The target was the UPF0033 domain-containing protein from Psychromonas.

Target sequence (residues cited without a prefix): MEVLDLQKIRCPMSLVKLKRYLLFYDASSNKQQDSQLCLLFSNQQAMQDIILYLDKKRYDYSSIITDKQVAIVMRISANN

Starting antibody Fv (heavy chain H: and light chain L:, each numbered sequentially): VH: EVQLVQSGAEVKKPGESLKISCKGSGYGFKYLTVGWVRQMPGKGLEWMGDIKPVASKTTYSEKFKVQVTISADKSISTAYLQWSSLKASDTAMYYCARGHGSRGRGGGSDFEYWGQGTLVTVSS VL: DIVMTQTPLSLSVTPGQPASISCRSSQSLLNSYGDTLLHWYLQKPGQSPQLLIYKASNRFSGVPDRFSGSGSGTDFTLKISRVEAEDVGVYYCSQSLQSPITFGQGTKVEIK

The predicted pose of the binder on its target:
């Protein structure tokens, strides 16, 4: 599972980084053993625009919100 | 490569305790759900419960809630299923499986990868 | 609890012929996001279950295209366009809409 660290990045650059990763993944000829991607954020507010994008593009994802961790885990293979 | 490797088969007597393990590798263990599924001899699959290790959040089937404890040690990427007092009716194959989270568009867990199973035999 | 009912419980198929397995849920498996939380697993003899189809119709990675899932609401079907010897085993449908996660009784597929 790849980890994309967005903890020190604000929108719109966090979304640009995600989109570039997804574009690179789609261009890859070897479609993976594991299609899960973890996105790390500094807080819940930082992930709002990412959630809106994932919903708009119909990705499968789940949020992880604890005292010490704010993350999204998303499935990026054949679901889109 | 994603793998879930379970502890070996167990032969126990009624009343004994037992803790079986499931070690995940090849993925971010603490971020994904580990579920436990029972298969009694010659029977189908029964979901027992699951854990999300990062939050230590457990969810139990009401059928198993009092009978077992589900836990995890994220520092060694391992989930556990534990009985304090085994019964003969606990004789079964026990699988761990990696699920996806239950929010957003995904909802609940489909189990993408499964351990090899741990056969537990409880007899006098 | 959501009850999952499979038919048939046993199926004997000539190699190369199609097979179809039905699964019915006691209530709709559609969530508020428009996803249908119905999944199919195969357990080959002596092996762990493996995911075939998730969310009614999506093939999991590495699953041959002869497997397809369809259905919505409460009625679902798994189809195998041409059964091969490696397809023998027990097929389970499962719902993940609500806790507890529940499975169908299983459909045993054999080659005759």
């Amino acid at each position: 599972m790849e980890v994309l660290d967005l903890q020190k990045i604000r929108c719109p650059m966090s979304l640009v980084k995600l989109k570039r990763y997804l574009l690179f993944y789609d261009a890859s000829s070897n479609k993976q053993q594991d299609s899960q991607l973890c996105l790390l954020f500094s807080n819940q507010q930082a992930m709002q625009d990412i959630i809106l994008y994932l919903d708009k593009k119909r990705y499968d994802y789940s949020s992880i919100i604890t005292d010490k961790q704010v993350a999204i885990v998303m499935r990026i293979s054949a679901n889109n | 490569e994603v793998q879930l490797v379970q502890s070996g088969a167990e032969v126990k007597k009624p009343g004994e305790s037992l803790k079986i393990s499931c070690k995940g590798s090849g993925y971010g263990f603490k971020y994904l759900t580990v579920g436990w599924v029972r298969q009694m001899p010659g029977k189908g699959l029964e979901w027992m419960g699951d854990i999300k290790p990062v939050a230590s959040k457990t969810t139990y089937s009401e059928k198993f809630k009092v009978q077992v404890t589900i836990s995890a040690d994220k520092s060694i990427s391992t989930a556990y299923l534990q009985w304090s007092s085994l019964k003969a009716s606990d004789t079964a194959m026990y699988y761990c499986a990696r699920g996806h989270g239950s929010r957003g568009r995904g909802g609940g867990s489909d189990f993408e990868y499964w351990g090899q199973g741990t056969l537990v035999t409880v007899s006098s | 609890d959501i009850v999952m009912t499979q038919t048939p419980l046993s199926l004997s198929v000539t190699p190369g012929q199609p097979a179809s397995i039905s699964c019915r849920s006691s209530q709709s498996l559609l969530n508020s996001y428009g996803d249908t939380l119905l999944h199919w697993y195969l357990q080959k003899p002596g092996q762990s279950p493996q995911l075939l189809i998730y969310k009614a119709s999506n093939r999991f990675s590495g699953v041959p295209d002869r497997f397809s899932g369809s259905g919505s609401g409460t009625d679902f079907t798994l189809k195998i366009s041409r059964v091969e010897a490696e397809d023998v085993g027990v097929y389970y449908c499962s719902q993940s809409l609500q806790s507890p996660i529940t499975f169908g009784q299983g459909t045993k597929v054999e080659i005759k």

All structures here were computed, so every effect on binding is a prediction rather than a measurement.

The first candidate, H:L32N, replaced a CDR-H1 leucine that rested against the target's Val73. Set against the starting design, its predicted binding was far inferior. The antibody could no longer be placed reliably on the target. Asparagine is close to leucine in size, so the likely problem was a polar amide in a spot suited to hydrocarbon.

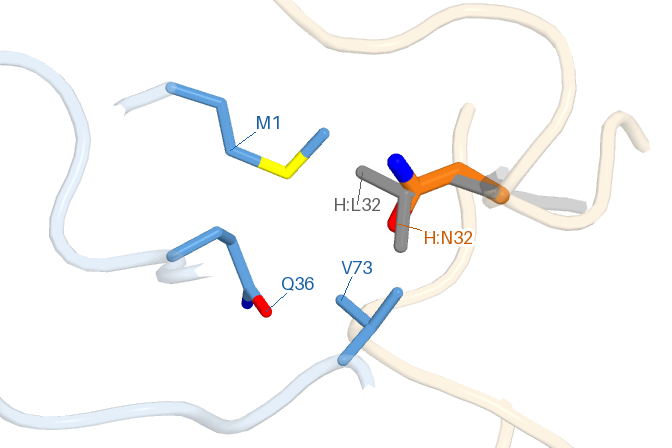
H:L32N is overlaid on the earlier design's pose, with the old side chain gray, the new one orange, and target residues Met1, Gln36 and Val73 blue. Throughout, dashed lines are the polar contacts of just the one model drawn; some don't hold up in repeat predictions, and the text doesn't count them.

H:Y27R changed a CDR-H1 tyrosine that only grazed Met1 and Asp34. Modeling suggested that the binder gained affinity, and this candidate became the running best. H:Arg27 merely brushed Val3, but contacts shifted elsewhere: H:Arg98 hydrogen-bonded to Gln36, H:His100 met Val73, and H:Arg103 formed a salt bridge with Asp55. Meanwhile H:Tyr31 left Met1 and H:Leu32 left Val73. The benefit may have come from this resettling, since the arginine's own contacts did not explain it.

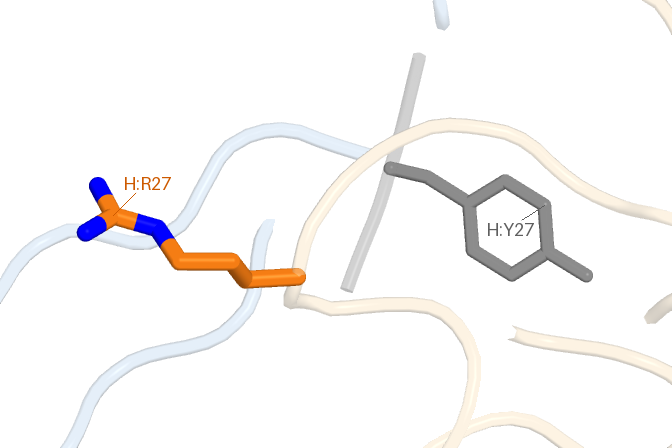
H:Y27R is shown with the old binder overlaid on the new pose and no target residue near enough to draw.

H:G101L put a side chain on a CDR-H3 glycine in faint contact with Ser62. The complex was predicted to form more readily, and the mutation was carried forward. H:Leu101 made a backbone hydrogen bond to Ser62, while H:His100 lost its own, along with its Val73 contact. H:Glu112 gained a hydrogen bond to Ser35, and H:Arg98 lost the one to Gln36. Because the leucine bonded through the backbone, it plausibly helped by restricting a flexible loop.

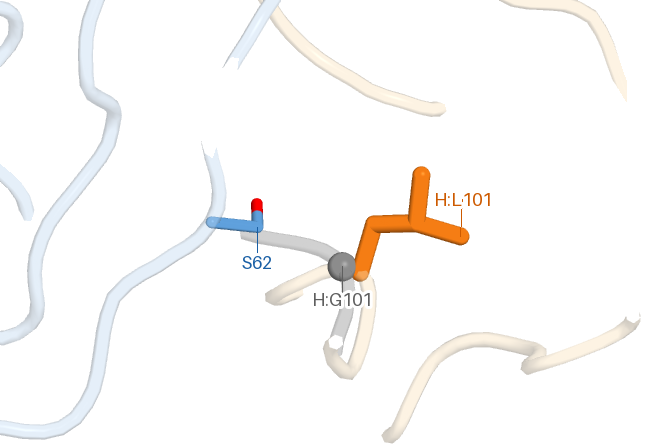
H:G101L is shown beside the target's Ser62.

H:Y113S shortened a CDR-H3 tyrosine that lay against Ser35 and hydrogen-bonded to both its side chain and its backbone. The variant's modeled grip was far looser than that of the running best. H:Ser113 kept no lasting contact with the target. Serine retained a hydroxyl but probably lacked the reach to use it.

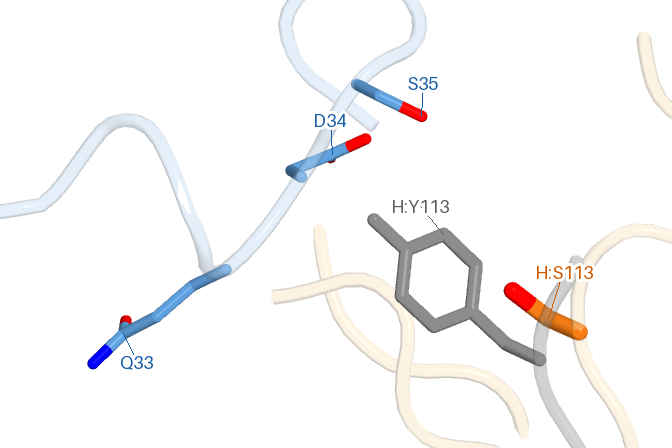
H:Y113S is shown with the target's Gln33, Asp34 and Ser35.

H:Y113F altered the same partner of Ser35, keeping the ring and removing the hydroxyl. Compared with the running best, its computed binding was far inferior. H:Phe113 only skimmed Asp34 and Ser35, and L:Phe60 came away from Ser35. Together, the serine and phenylalanine results suggested that this position needed both a hydroxyl and a ring to hold it out toward the target.

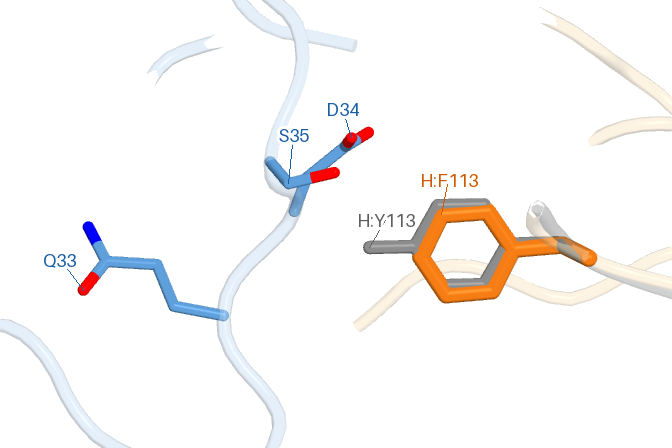
H:Y113F is shown with the target's Gln33, Asp34 and Ser35.

H:E112M+L:N58Y changed both chains. In CDR-H3, H:Glu112 had hydrogen-bonded to Ser35 and Gln36 and formed a salt bridge with Arg75; in CDR-L2, L:Asn58 had just reached Asn79. Modeling indicated a gain in affinity, and the pair entered the running best. H:Met112 lay along Gln36 and Arg75, L:Tyr58 rested on Asn79, and H:Arg98 regained its bond to Gln36. L:Asp35 no longer sat near the like-charged Asp60, though L:Phe60 lost its Ser35 contact. Methionine may have offered packing without the cost of stripping water from a carboxylate, but this comparison could not credit either mutation alone.

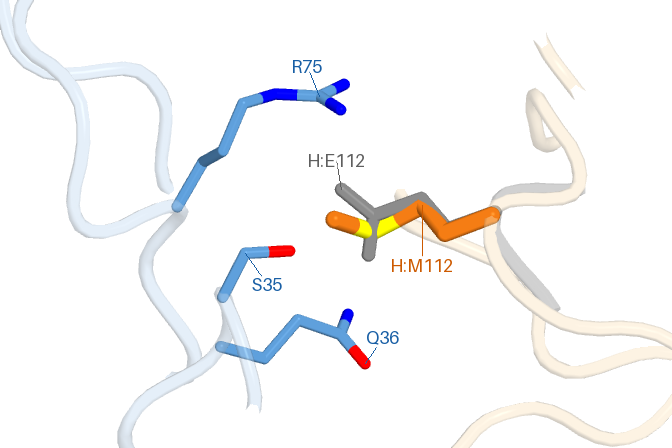
H:E112M is shown with the target's Ser35, Gln36 and Arg75.

L:Y54T replaced a framework tyrosine that leaned on Arg75. The complex was predicted to form far less readily, and no dependable arrangement of the partners emerged. An aromatic face makes a good partner for arginine, and the short, branched threonine presumably could not stand in for it.

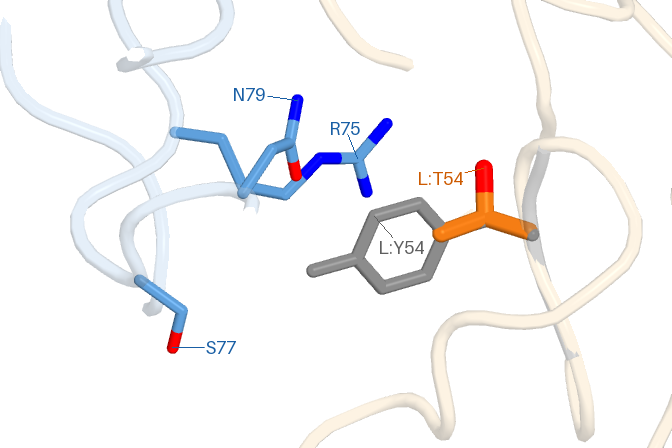
L:Y54T is overlaid on the earlier design's pose near the target's Arg75, Ser77 and Asn79.

H:M112D put an acid back where methionine had lain against Gln36 and Arg75. The predicted grip was looser than before, so methionine stayed. H:Asp112 hydrogen-bonded to Ser35 and Gln36 but sat close to the target's Asp34. Despite some new packing nearby, H:Arg98, H:His100 and H:Tyr113 each lost hydrogen bonding to the target. Charge repulsion and disturbed neighbors probably outweighed the new bonds.

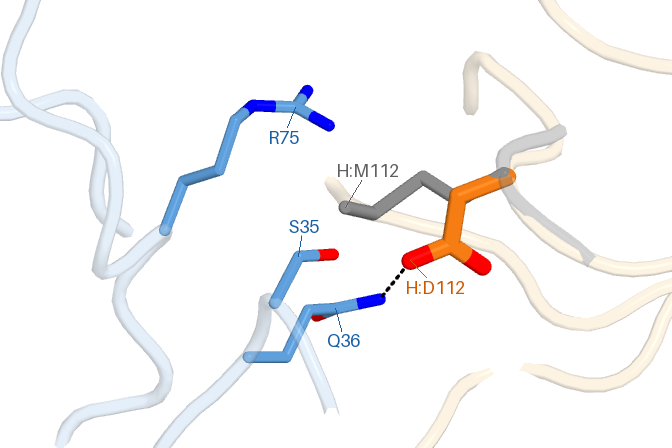
H:M112D is shown with the target's Ser35, Gln36 and Arg75.

L:K55Y exchanged the CDR-L2 lysine that formed a salt bridge with Asp60. Against the running best, the variant's predicted binding was far inferior, and its position on the target was uncertain. Tyrosine likely left Asp60 without a countercharge while adding a rigid ring to accommodate.

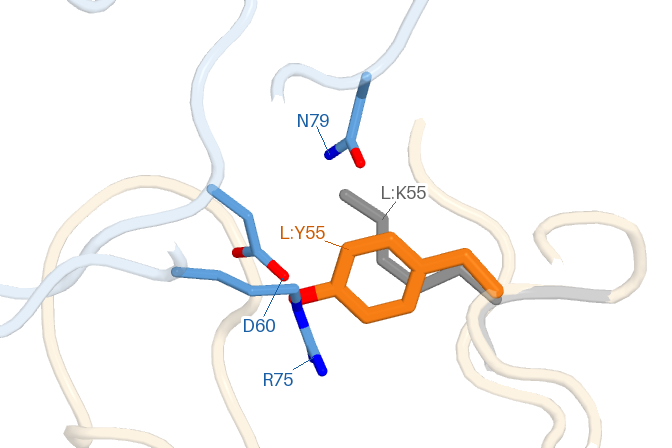
L:K55Y is overlaid on the earlier design's pose near the target's Asp60, Arg75 and Asn79.

H:L32Y enlarged the CDR-H1 leucine, which by then rested on Met1. Modeling suggested a large loss of affinity and gave no trustworthy placement from which to read new contacts. With both asparagine and tyrosine disfavored, the site appeared to call for a nonpolar side chain of moderate size.

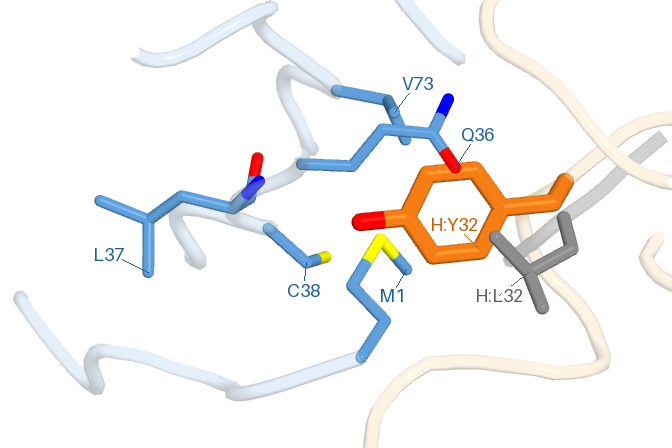
H:L32Y is overlaid on the earlier design's pose among the target's Met1, Gln36, Leu37, Cys38 and Val73.

H:R103H+H:Y113F combined two CDR-H3 mutations. H:Arg103 had paired with Asp55 and lain against Tyr61, while H:Tyr113 had hydrogen-bonded to Ser35. The complex was expected to form far less readily. H:His103 bonded to the backbone of Tyr59 and touched Asp60 and Tyr61, but the salt bridge was gone, and H:Phe113 held no stable contact. H:Val2 also left Asp34, and H:Gly28 lost its backbone bond to Met1. Since H:Y113F alone had been very costly in an earlier background, the histidine's share remained unknown.

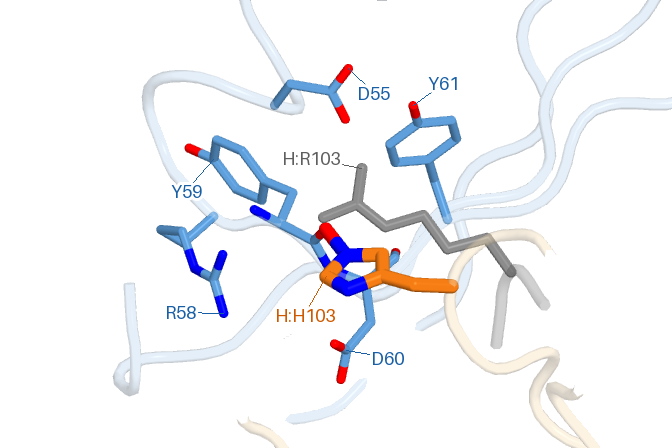
H:R103H is shown with the target's Asp55, Arg58, Tyr59, Asp60 and Tyr61.

H:Y113H+L:S61D replaced the tyrosine bonded to Ser35 together with a CDR-L2 serine that grazed Lys31. The computed grip was far looser than before, and the model settled on no reliable complex. Histidine may have been too short to reproduce the tyrosine's bonds, although its effect could not be separated from that of the aspartate.

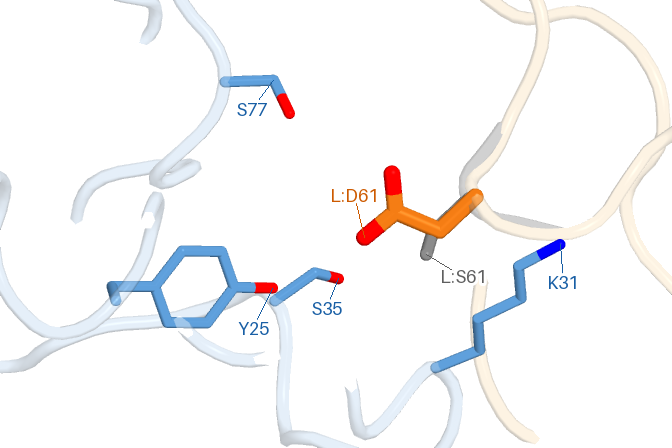
L:S61D is overlaid on the earlier design's pose near the target's Tyr25, Lys31, Ser35 and Ser77.

H:H100E changed a CDR-H3 histidine that hydrogen-bonded to Gln36 and the backbone of Asp60, and nestled against Asp60, Met74 and Arg75. Set beside the running best, its predicted binding was far inferior. The placement was too uncertain to assign contacts. Glutamate might have paired with Arg75, but losing the ring and adding negative charge near Asp34 and Asp60 probably mattered more.

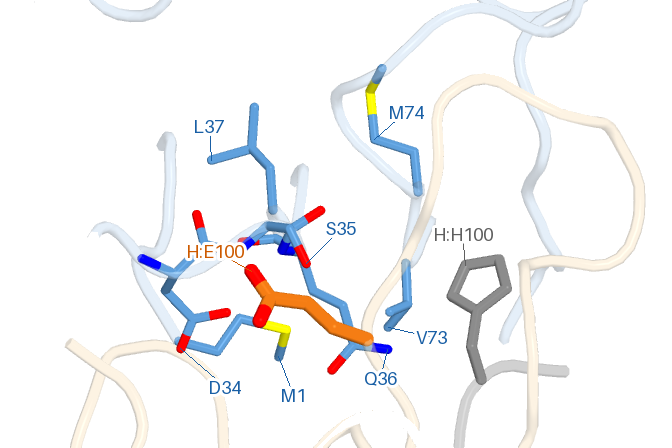
H:H100E is overlaid on the earlier design's pose among target residues including Asp34, Gln36, Val73 and Met74.

H:S102Y enlarged a CDR-H3 serine that lightly touched Asp60. Modeling suggested that the binder gained affinity, and this candidate became the running best. H:Tyr102 hydrogen-bonded to Arg75, while H:Arg103 added a bond to the backbone of Tyr61 and a contact with Ser62. In exchange, H:His100 lost its bonds to Gln36 and Asp60 and its Met74 contact, and L:Asp35 again approached Asp60. The longer reach of the hydroxyl and the closer seating of H:Arg103 plausibly repaid those costs.

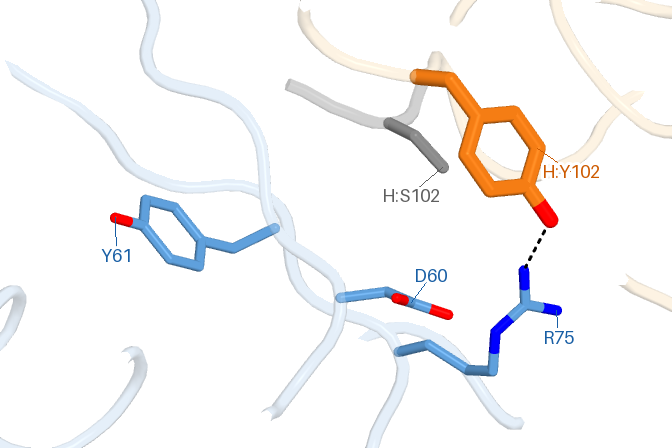
H:S102Y is shown with the target's Asp60, Tyr61 and Arg75.

H:K30I+L:Y58N replaced a CDR-H1 lysine that had no persistent target contact and reverted the tyrosine resting on Asn79. The complex was predicted to form about as readily, and the running best was unchanged. H:Ile30 also stayed off the target, and L:Asn58 only brushed Asn79. Unless the two effects canceled, L:Tyr58 contributed little, which hinted that methionine had mattered more in the earlier pair.

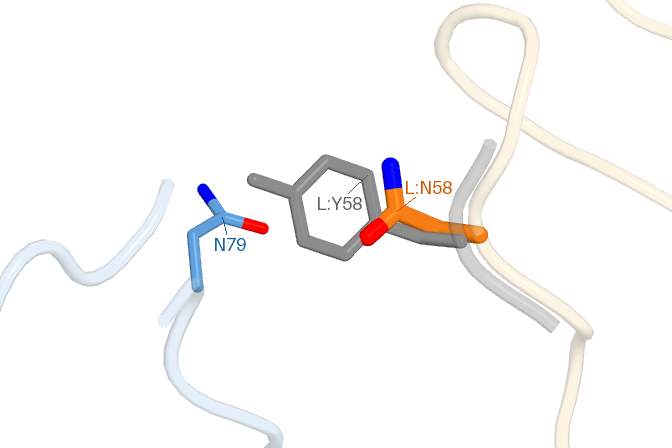
L:Y58N is shown beside the target's Asn79.

The best design overall was H:Y27R+H:G101L+H:S102Y+H:E112M+L:N58Y. Its predicted binding ranked far above that of the start, and its interface was modeled with confidence.

Its sequence was: VH: EVQLVQSGAEVKKPGESLKISCKGSGRGFKYLTVGWVRQMPGKGLEWMGDIKPVASKTTYSEKFKVQVTISADKSISTAYLQWSSLKASDTAMYYCARGHLYRGRGGGSDFMYWGQGTLVTVSS VL: DIVMTQTPLSLSVTPGQPASISCRSSQSLLNSYGDTLLHWYLQKPGQSPQLLIYKASYRFSGVPDRFSGSGSGTDFTLKISRVEAEDVGVYYCSQSLQSPITFGQGTKVEIK

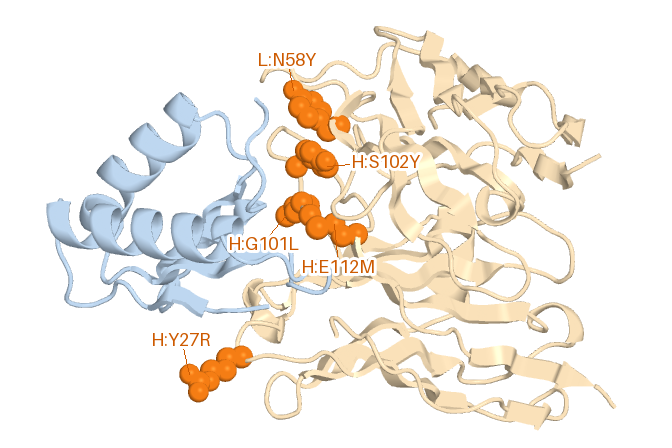
The whole final complex is shown with the target pale blue, the binder pale orange, and the side chains that differ from the start as orange spheres.

Taken together, the predictions favored a binder that surrounded the target's Arg75 with the ring of L:Tyr54, packing from H:His100 and H:Met112, a hydrogen bond from H:Tyr102 and a salt bridge from H:Asp110. They favored positive side chains opposite the target's acids, with L:Lys55 at Asp60, H:Arg98 at Asp34 and H:Arg103 at Asp55, although only the lysine was tested alone. Ser35 was best served by tyrosine at H:113, and the nonpolar surface around Met1 and Val73 by leucine at H:32. H:Tyr31 and H:Val54 covered the patch around Ile64 and Gln69 but were never varied. Arginine at H:27 and leucine at H:101 were also preferred, probably for indirect reasons.

The changes to avoid, by the same predictions, were glutamate at H:100, aspartate at H:112, a polar or bulky replacement at H:32, loss of the ring at L:54 or the charge at L:55, and a side chain at H:113 lacking either tyrosine's reach or its hydroxyl.